The target was an S-protein homolog from Salicaceae, the willow and poplar family; the sequence may represent only one domain. Its binding site lay across strands bearing small residues (Ser51, Ser53, Ser81, Ala83, Ser92) alongside Gln85, Phe90, Glu91 and Asp129, with loops contributing Lys58, Gly60, Ala61, Glu132 and Glu134.

Target sequence: MATDWIHFLLFFNFALCVLSARPIEDEAEQILPTVQIINSLPPNSPPLNVSCSSKNIKLGARSFSVGEAYEFKVKGKDIYSCAAQWQRYFESWHGFELPRDENHGAVYWLVKKDGFYRSWDKASWVLEDPWETE

Starting minibinder, 82 residues: MEQKVLRINARVIPYIRILDVKEQRGELTPKERFILRLYRRVWNFFQRVQREKRGGADPAYIEEFEGKAFILLQVILDLLED

Folding the sequences together gives this model.
Amino acid sequence: MATDWIHFLLFFNFALCVLSARPIEDEAEQILPTVQIINSLPPNSPPLNVSCSSKNIKLGARSFSVGEAYEFKVKGKDIYSCAAQWQRYFESWHGFELPRDENHGAVYWLVKKDGFYRSWDKASWVLEDPWETE
Amino acid sequence: MEQKVLRINARVIPYIRILDVKEQRGELTPKERFILRLYRRVWNFFQRVQREKRGGADPAYIEEFEGKAFILLQVILDLLED
Repeated sequence: MATDWIHFLLFFNFALCVLSARPIEDEAEQILPTVQIINSLPPNSPPLNVSCSSKNIKLGARSFSVGEAYEFKVKGKDIYSCAAQWQRYFESWHGFELPRDENHGAVYWLVKKDGFYRSWDKASWVLEDPWETE
Repeated sequence: MEQKVLRINARVIPYIRILDVKEQRGELTPKERFILRLYRRVWNFFQRVQREKRGGADPAYIEEFEGKAFILLQVILDLLED
């Protein structure tokens, strides 16, 4: 009974120290680039529909609200083809492509009412594509 | 680009015909409805591109549209095969 409490307290304290001290968990693991397609349409907009795929990976379609994102990790050197639909508006584009997105670690897309903005760091944005209509 | 678009469209058409029957019966899933909406855009785009080509439209305009159609068809095909 008393021994169990001592071991519990020691393990608890050790876990807290380990959590505060360790960036090492990522050291041996290859970090894959990420893509986020962020619904930044006006408040109370109907959901945004997005589907992306590559030659080897099919991510499927999702419907998601303002403030949410369609997210995936990029595998290999594949191009990821994406389609978006919102109300009567459509767009198709490359959510990830080389050499454009090479060596940046991430690609971010803001989907806004005036089009699709790309960034690698969420600080500098480029308007890449307008919406298409029917 | 035109040949790429035509080849991928040929792979998609058999599935679209099946989904058209399901639509007539009211049996589409939400995913299948999304696929047909994307394909309607592709179809209208083909008709528009053919008219614009006959009218002598800027080749860069045509190439841009064909590229976007190819991306749409790639997404459609992958959703169909998912």

The binder met this site with its second and third helices. Each variant made one replacement in the incumbent, the best design up to that point. However plausible they look, the structures and binding effects described here were all computed, not measured.

The predicted consequence of V75L for complex formation was a large loss. Binder Val75, on helix 3, had nestled against target Ser51, Ser81, Cys82 and Ala83. The leucine variant could not be placed reliably on the target, so its contacts were unknown, but the longer side chain probably lacked room.

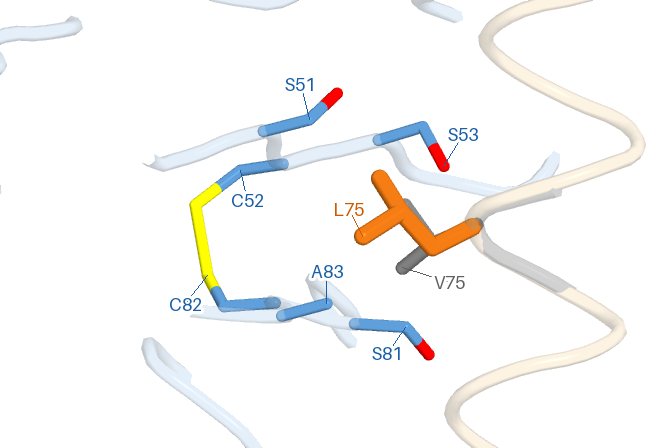
V75L laid onto the earlier design's pose near target Ser51, Ser81, Cys82 and Ala83, with the old side chain gray, the new one orange and target residues blue. Each close-up shows one of several predicted models, with close polar atoms joined by dashes; the text follows the consensus of the predictions, so the two can differ.

Relative to the incumbent, L79W left the modelled association about the same. On helix 3, binder Leu79 had rested on target Ser51 and Gly60, whereas tryptophan lay against Ala61. Elsewhere, helix 2 traded contacts with target Ala61 and Ala83 for Gln85, Glu132 and Glu134, so gains and losses may have cancelled. Leucine stayed.

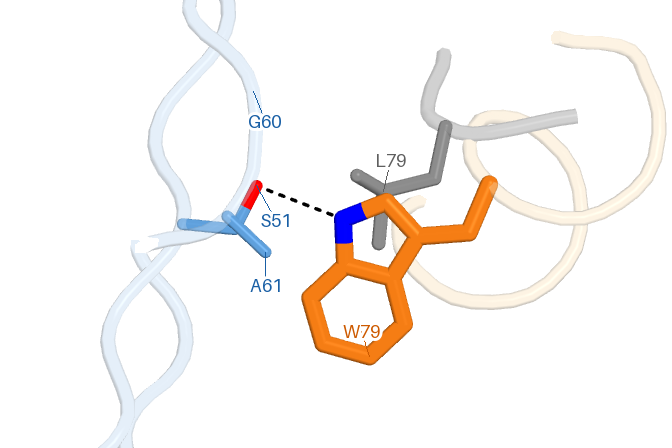
L79W beside target Ser51, Gly60 and Ala61.

D78A rendered the binder far more potent in predicted binding, and this variant became the incumbent. Binder Asp78, on helix 3, had hydrogen-bonded to target Ser53 and leaned on Lys58; alanine kept only the Lys58 contact. Presumably that hydrogen bond had not repaid the cost of crowding a carboxylate against the strand and stripping away its water.

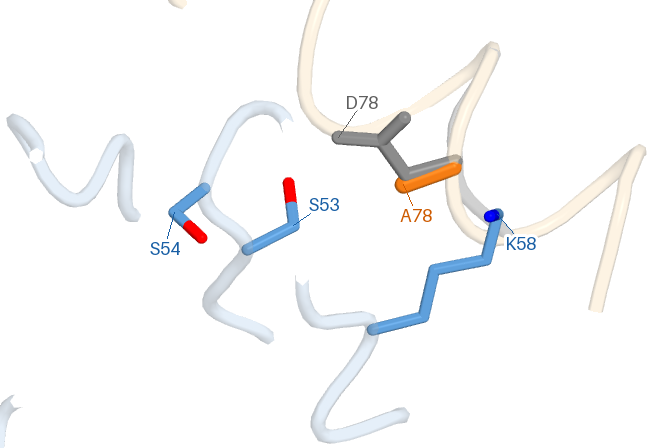
D78A with target Ser53, Ser54 and Lys58.

The sequence containing F65K was computed to bind far more tightly and was carried forward. Binder Phe65, on helix 3, had made no consistent contact with the target, while lysine lay against target Glu132 and formed a salt bridge. A flexible positive side chain likely suited this acidic corner. Binder Arg41 also gained hydrogen bonds to target Gln85 and the Gln87 backbone, as binder Arg37 let go of both residues.

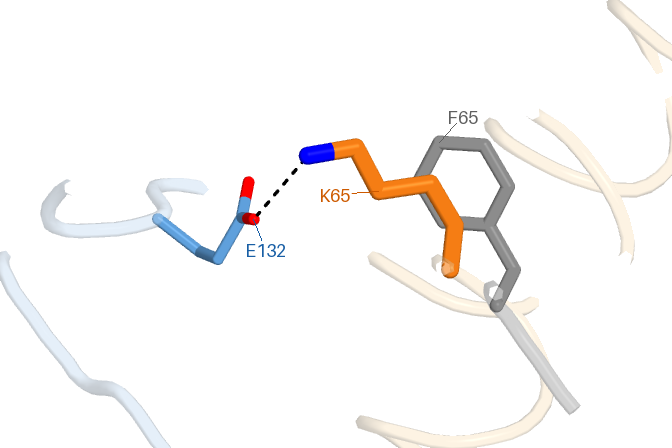
F65K next to target Glu132.

V75S brought a large loss in predicted complex formation. Serine gave up the valine's packing and only grazed target Ser92, while binder Lys68 lost its backbone hydrogen bond to that serine and its salt bridge to target Asp129. A small polar group apparently could not seat the helix as valine had.

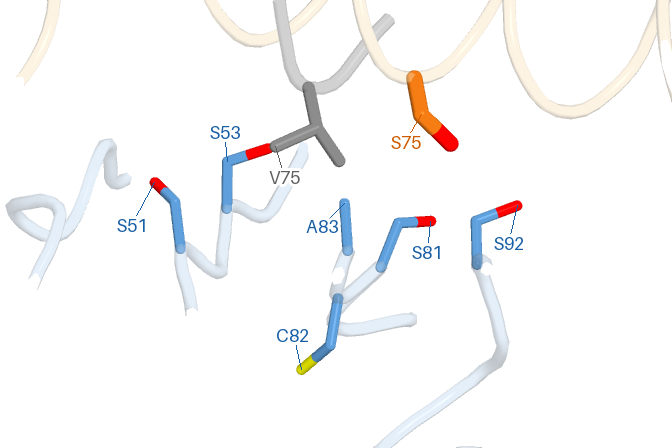
V75S among target Ser51, Ser81, Cys82, Ala83 and Ser92.

Compared with the incumbent, L79K greatly weakened the modelled association. The binder's leucine had covered target Ser51, Gly60 and Ala61, but lysine merely brushed Ala61, and binder Leu38 came off target Phe90. The likely difficulty was putting a charge on a patch with no acidic partner.

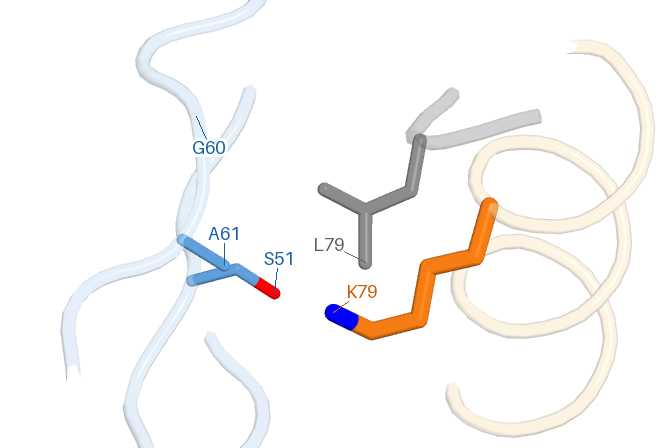
L79K near target Ser51, Gly60 and Ala61.

L79A left the binder about as potent in predicted binding and was not kept. Alanine retained only a faint contact with target Ser51, while binder Lys31 and Phe34 picked up target Ala61 and Val50, respectively. The leucine's packing thus seemed dispensable, perhaps because other residues could compensate.

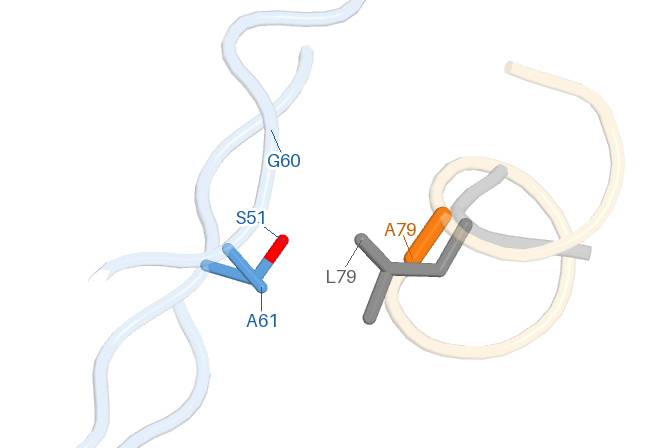
L79A facing target Ser51, Gly60 and Ala61.

The variant containing I71K was predicted to bind more loosely. Binder Ile71, on helix 3, had sat against target Ser92, whereas lysine found no lasting partner. As with V75S, binder Lys68 lost its links to target Ser92 and Asp129, suggesting that nonpolar packing along this helix supported the polar contacts nearby.

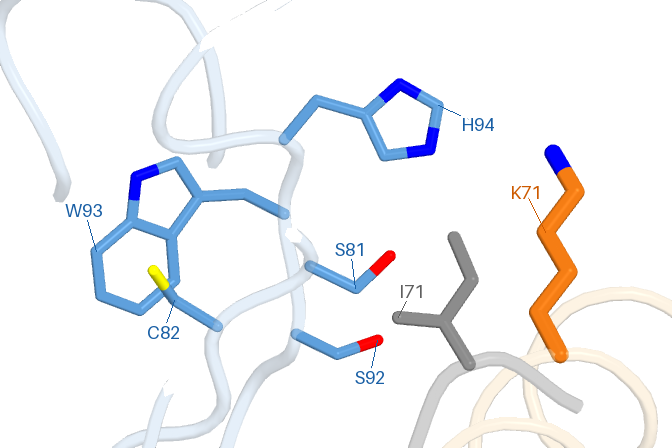
I71K with target Ser81, Ser92, Trp93 and His94.

For K65R, the computed effect on complex formation was a loss. Arginine preserved the salt bridge to target Glu132 but not the lysine's packing against it, and binder Val42 parted from target Phe90. Charge alone seemed insufficient; the broad guanidinium group may have fitted less well.

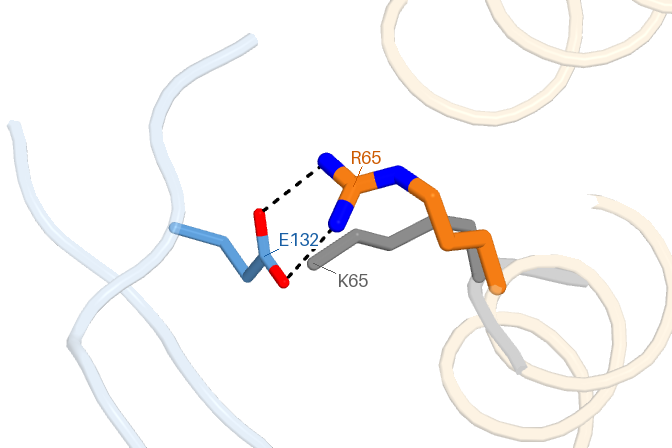
K65R beside target Glu132.

Against the incumbent, L79Y weakened the predicted association. Tyrosine touched target Ala61 but left Ser51 and Gly60. The contacts did not explain the loss well, since tryptophan had made the same shift without penalty in the starting design, and alanine had managed with almost no contact.

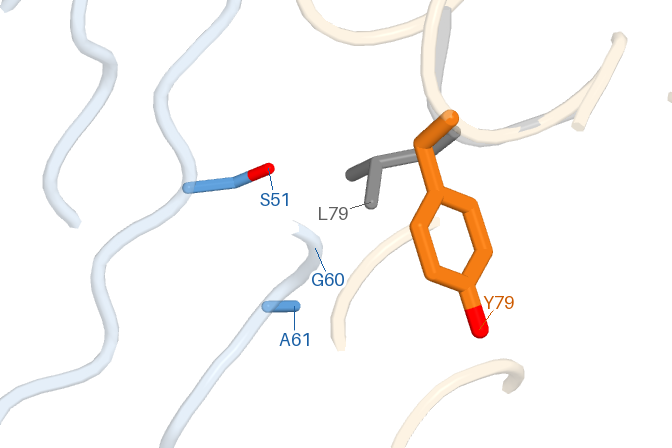
L79Y alongside target Ser51, Gly60 and Ala61.

A78E made the binder less potent in modelled binding. Glutamate added a salt bridge to target Lys58, which alanine had simply rested on, but binder Glu81 lost its own bridge to that lysine and binder Val75 lost touch with target Cys82. The new ion pair appeared only to displace an existing one, at some cost in packing.

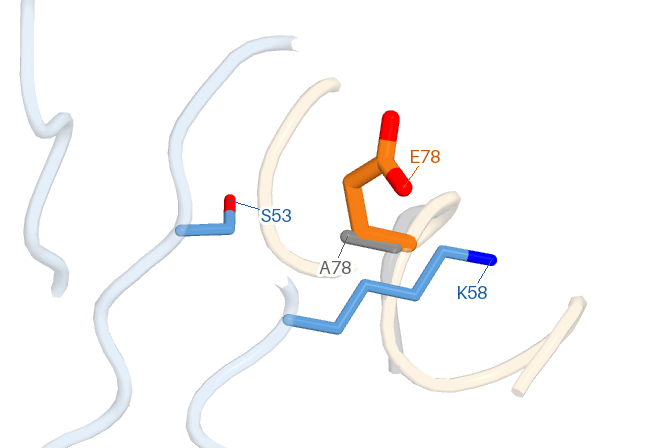
A78E near target Ser53 and Lys58.

The sequence carrying D82S bound with essentially unchanged predicted tightness, and aspartate was retained. At the binder's C-terminus, just beyond helix 3, both side chains lay against target Lys58, so this contact did not seem to need a negative charge.

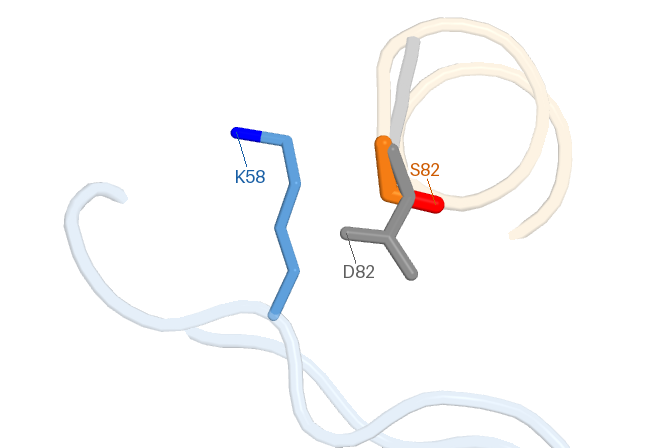
D82S next to target Lys58.

A78I produced a large loss in computed complex formation. Isoleucine reached target Ser53 as well as Lys58, yet binder Val75 again lost target Cys82, and binder Glu81 its salt bridge. With aspartate, glutamate and isoleucine all inferior to alanine, size looked like the common problem: extra bulk may have propped the helix off the strands.

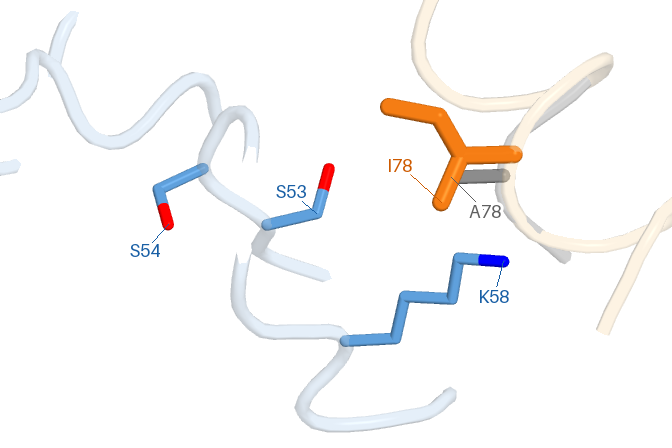
A78I with target Ser53, Ser54 and Lys58.

Relative to the incumbent, V75I sharply weakened the predicted association. Isoleucine held on to target Ser81, Cys82 and Ala83 but lost Ser51. It shares valine's branching and adds only one carbon, so, taken with leucine and serine, it pointed to a closely fitted space for a nonpolar group.

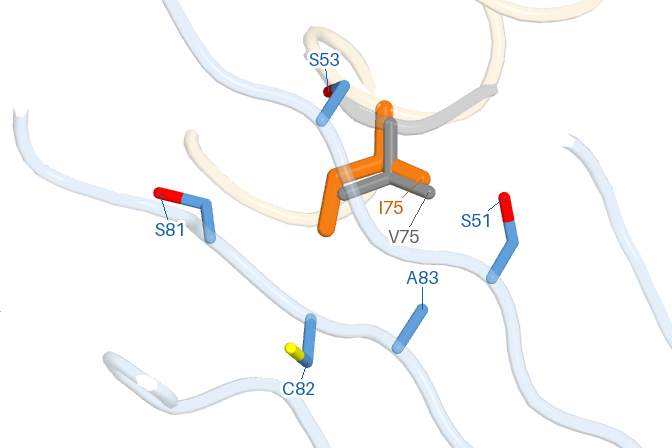
V75I among target Ser51, Ser81, Cys82 and Ala83.

L72A rendered the binder more potent in predicted binding, giving a new incumbent. Binder Leu72, on helix 3, had contacted target Phe90, Glu91 and Ser92; alanine scarcely reached Ser92. Meanwhile the backbones of binder Phe34 and Leu38 gained hydrogen bonds to target Gln85, although salt bridges to target Glu134 and Lys58 were lost. Trimming the side chain may have let helix 2 settle more favorably.

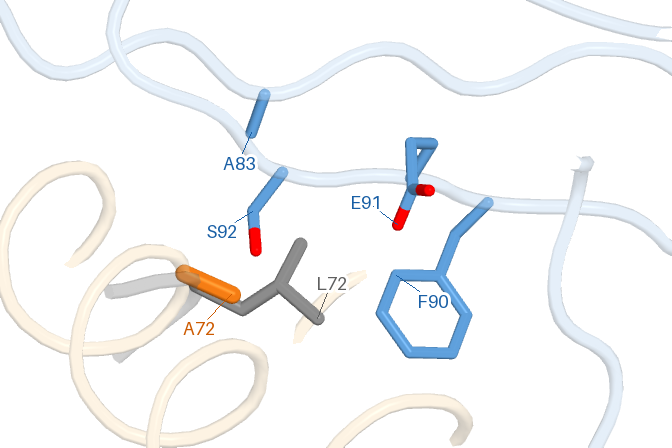
L72A facing target Ala83, Phe90, Glu91 and Ser92.

The variant with E64K was modelled to bind about as tightly as the incumbent and was set aside. Binder Glu64, on helix 3, had no persistent target contact, and lysine only skimmed target Glu128 and Asp129. The position was probably too peripheral for complementary charge to matter.

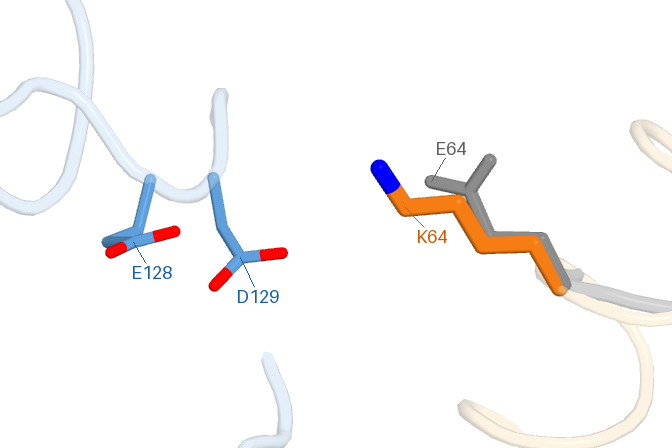
E64K near target Glu128 and Asp129.

D82S, now made in the binder carrying Ala72, made no appreciable difference to predicted complex formation. Serine again rested on target Lys58 just as aspartate had, and the incumbent stood.

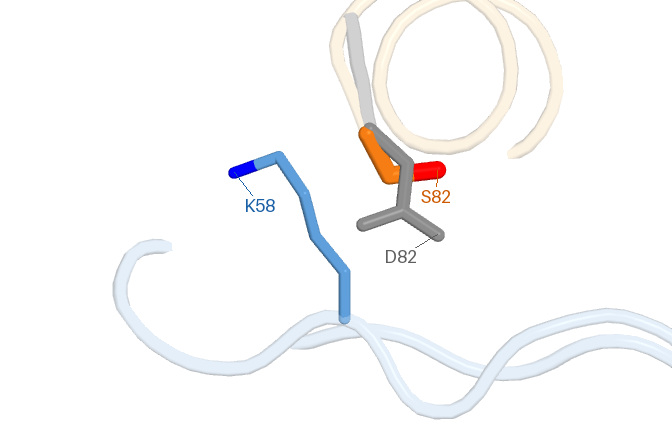
D82S beside target Lys58.

The best design overall combined D78A, F65K and L72A, and its predicted binding ranked far above that of the start, with a confidently modelled interface.

Final sequence: MEQKVLRINARVIPYIRILDVKEQRGELTPKERFILRLYRRVWNFFQRVQREKRGGADPAYIEEKEGKAFIALQVILALLED

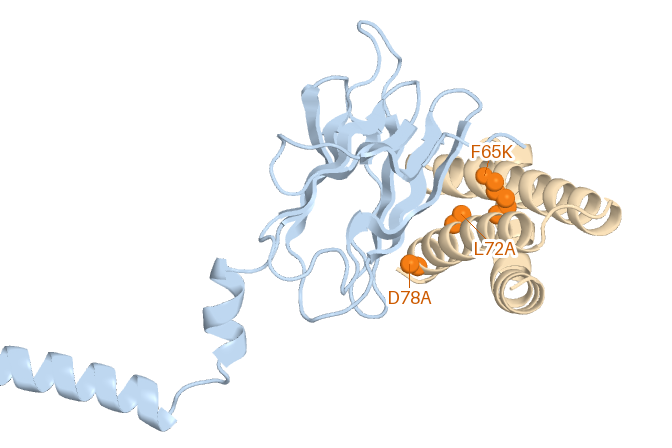
The whole final complex, with the target pale blue, the binder pale orange and the side chains that differ from the start as orange spheres.

For this target, the predictions favored a helix 3 lying close against the strands. On the binder, that meant valine at 75 over target Ser51, Ser81, Cys82 and Ala83, nonpolar isoleucine at 71, and the small side chain of alanine at 72 and 78. Lysines suited the acidic corner, with binder Lys65 pairing with target Glu132 and binder Lys68 with target Glu91 and Asp129. Helix 2, which was not varied, supplied nonpolar packing through Phe34, Leu38, Val42 and Phe45, much of it on target Phe90, and hydrogen bonds through binder Arg41, Asn44 and Arg48.

Binder positions 64 and 82 were indifferent to the replacements tried, and 79 accepted leucine, alanine or tryptophan. The predictions disfavored lysine at 71 or 79, tyrosine at 79, arginine or phenylalanine at 65, larger or polar substitutes for Val75, and side chains bulkier than alanine at 78, even those offering a hydrogen bond or salt bridge.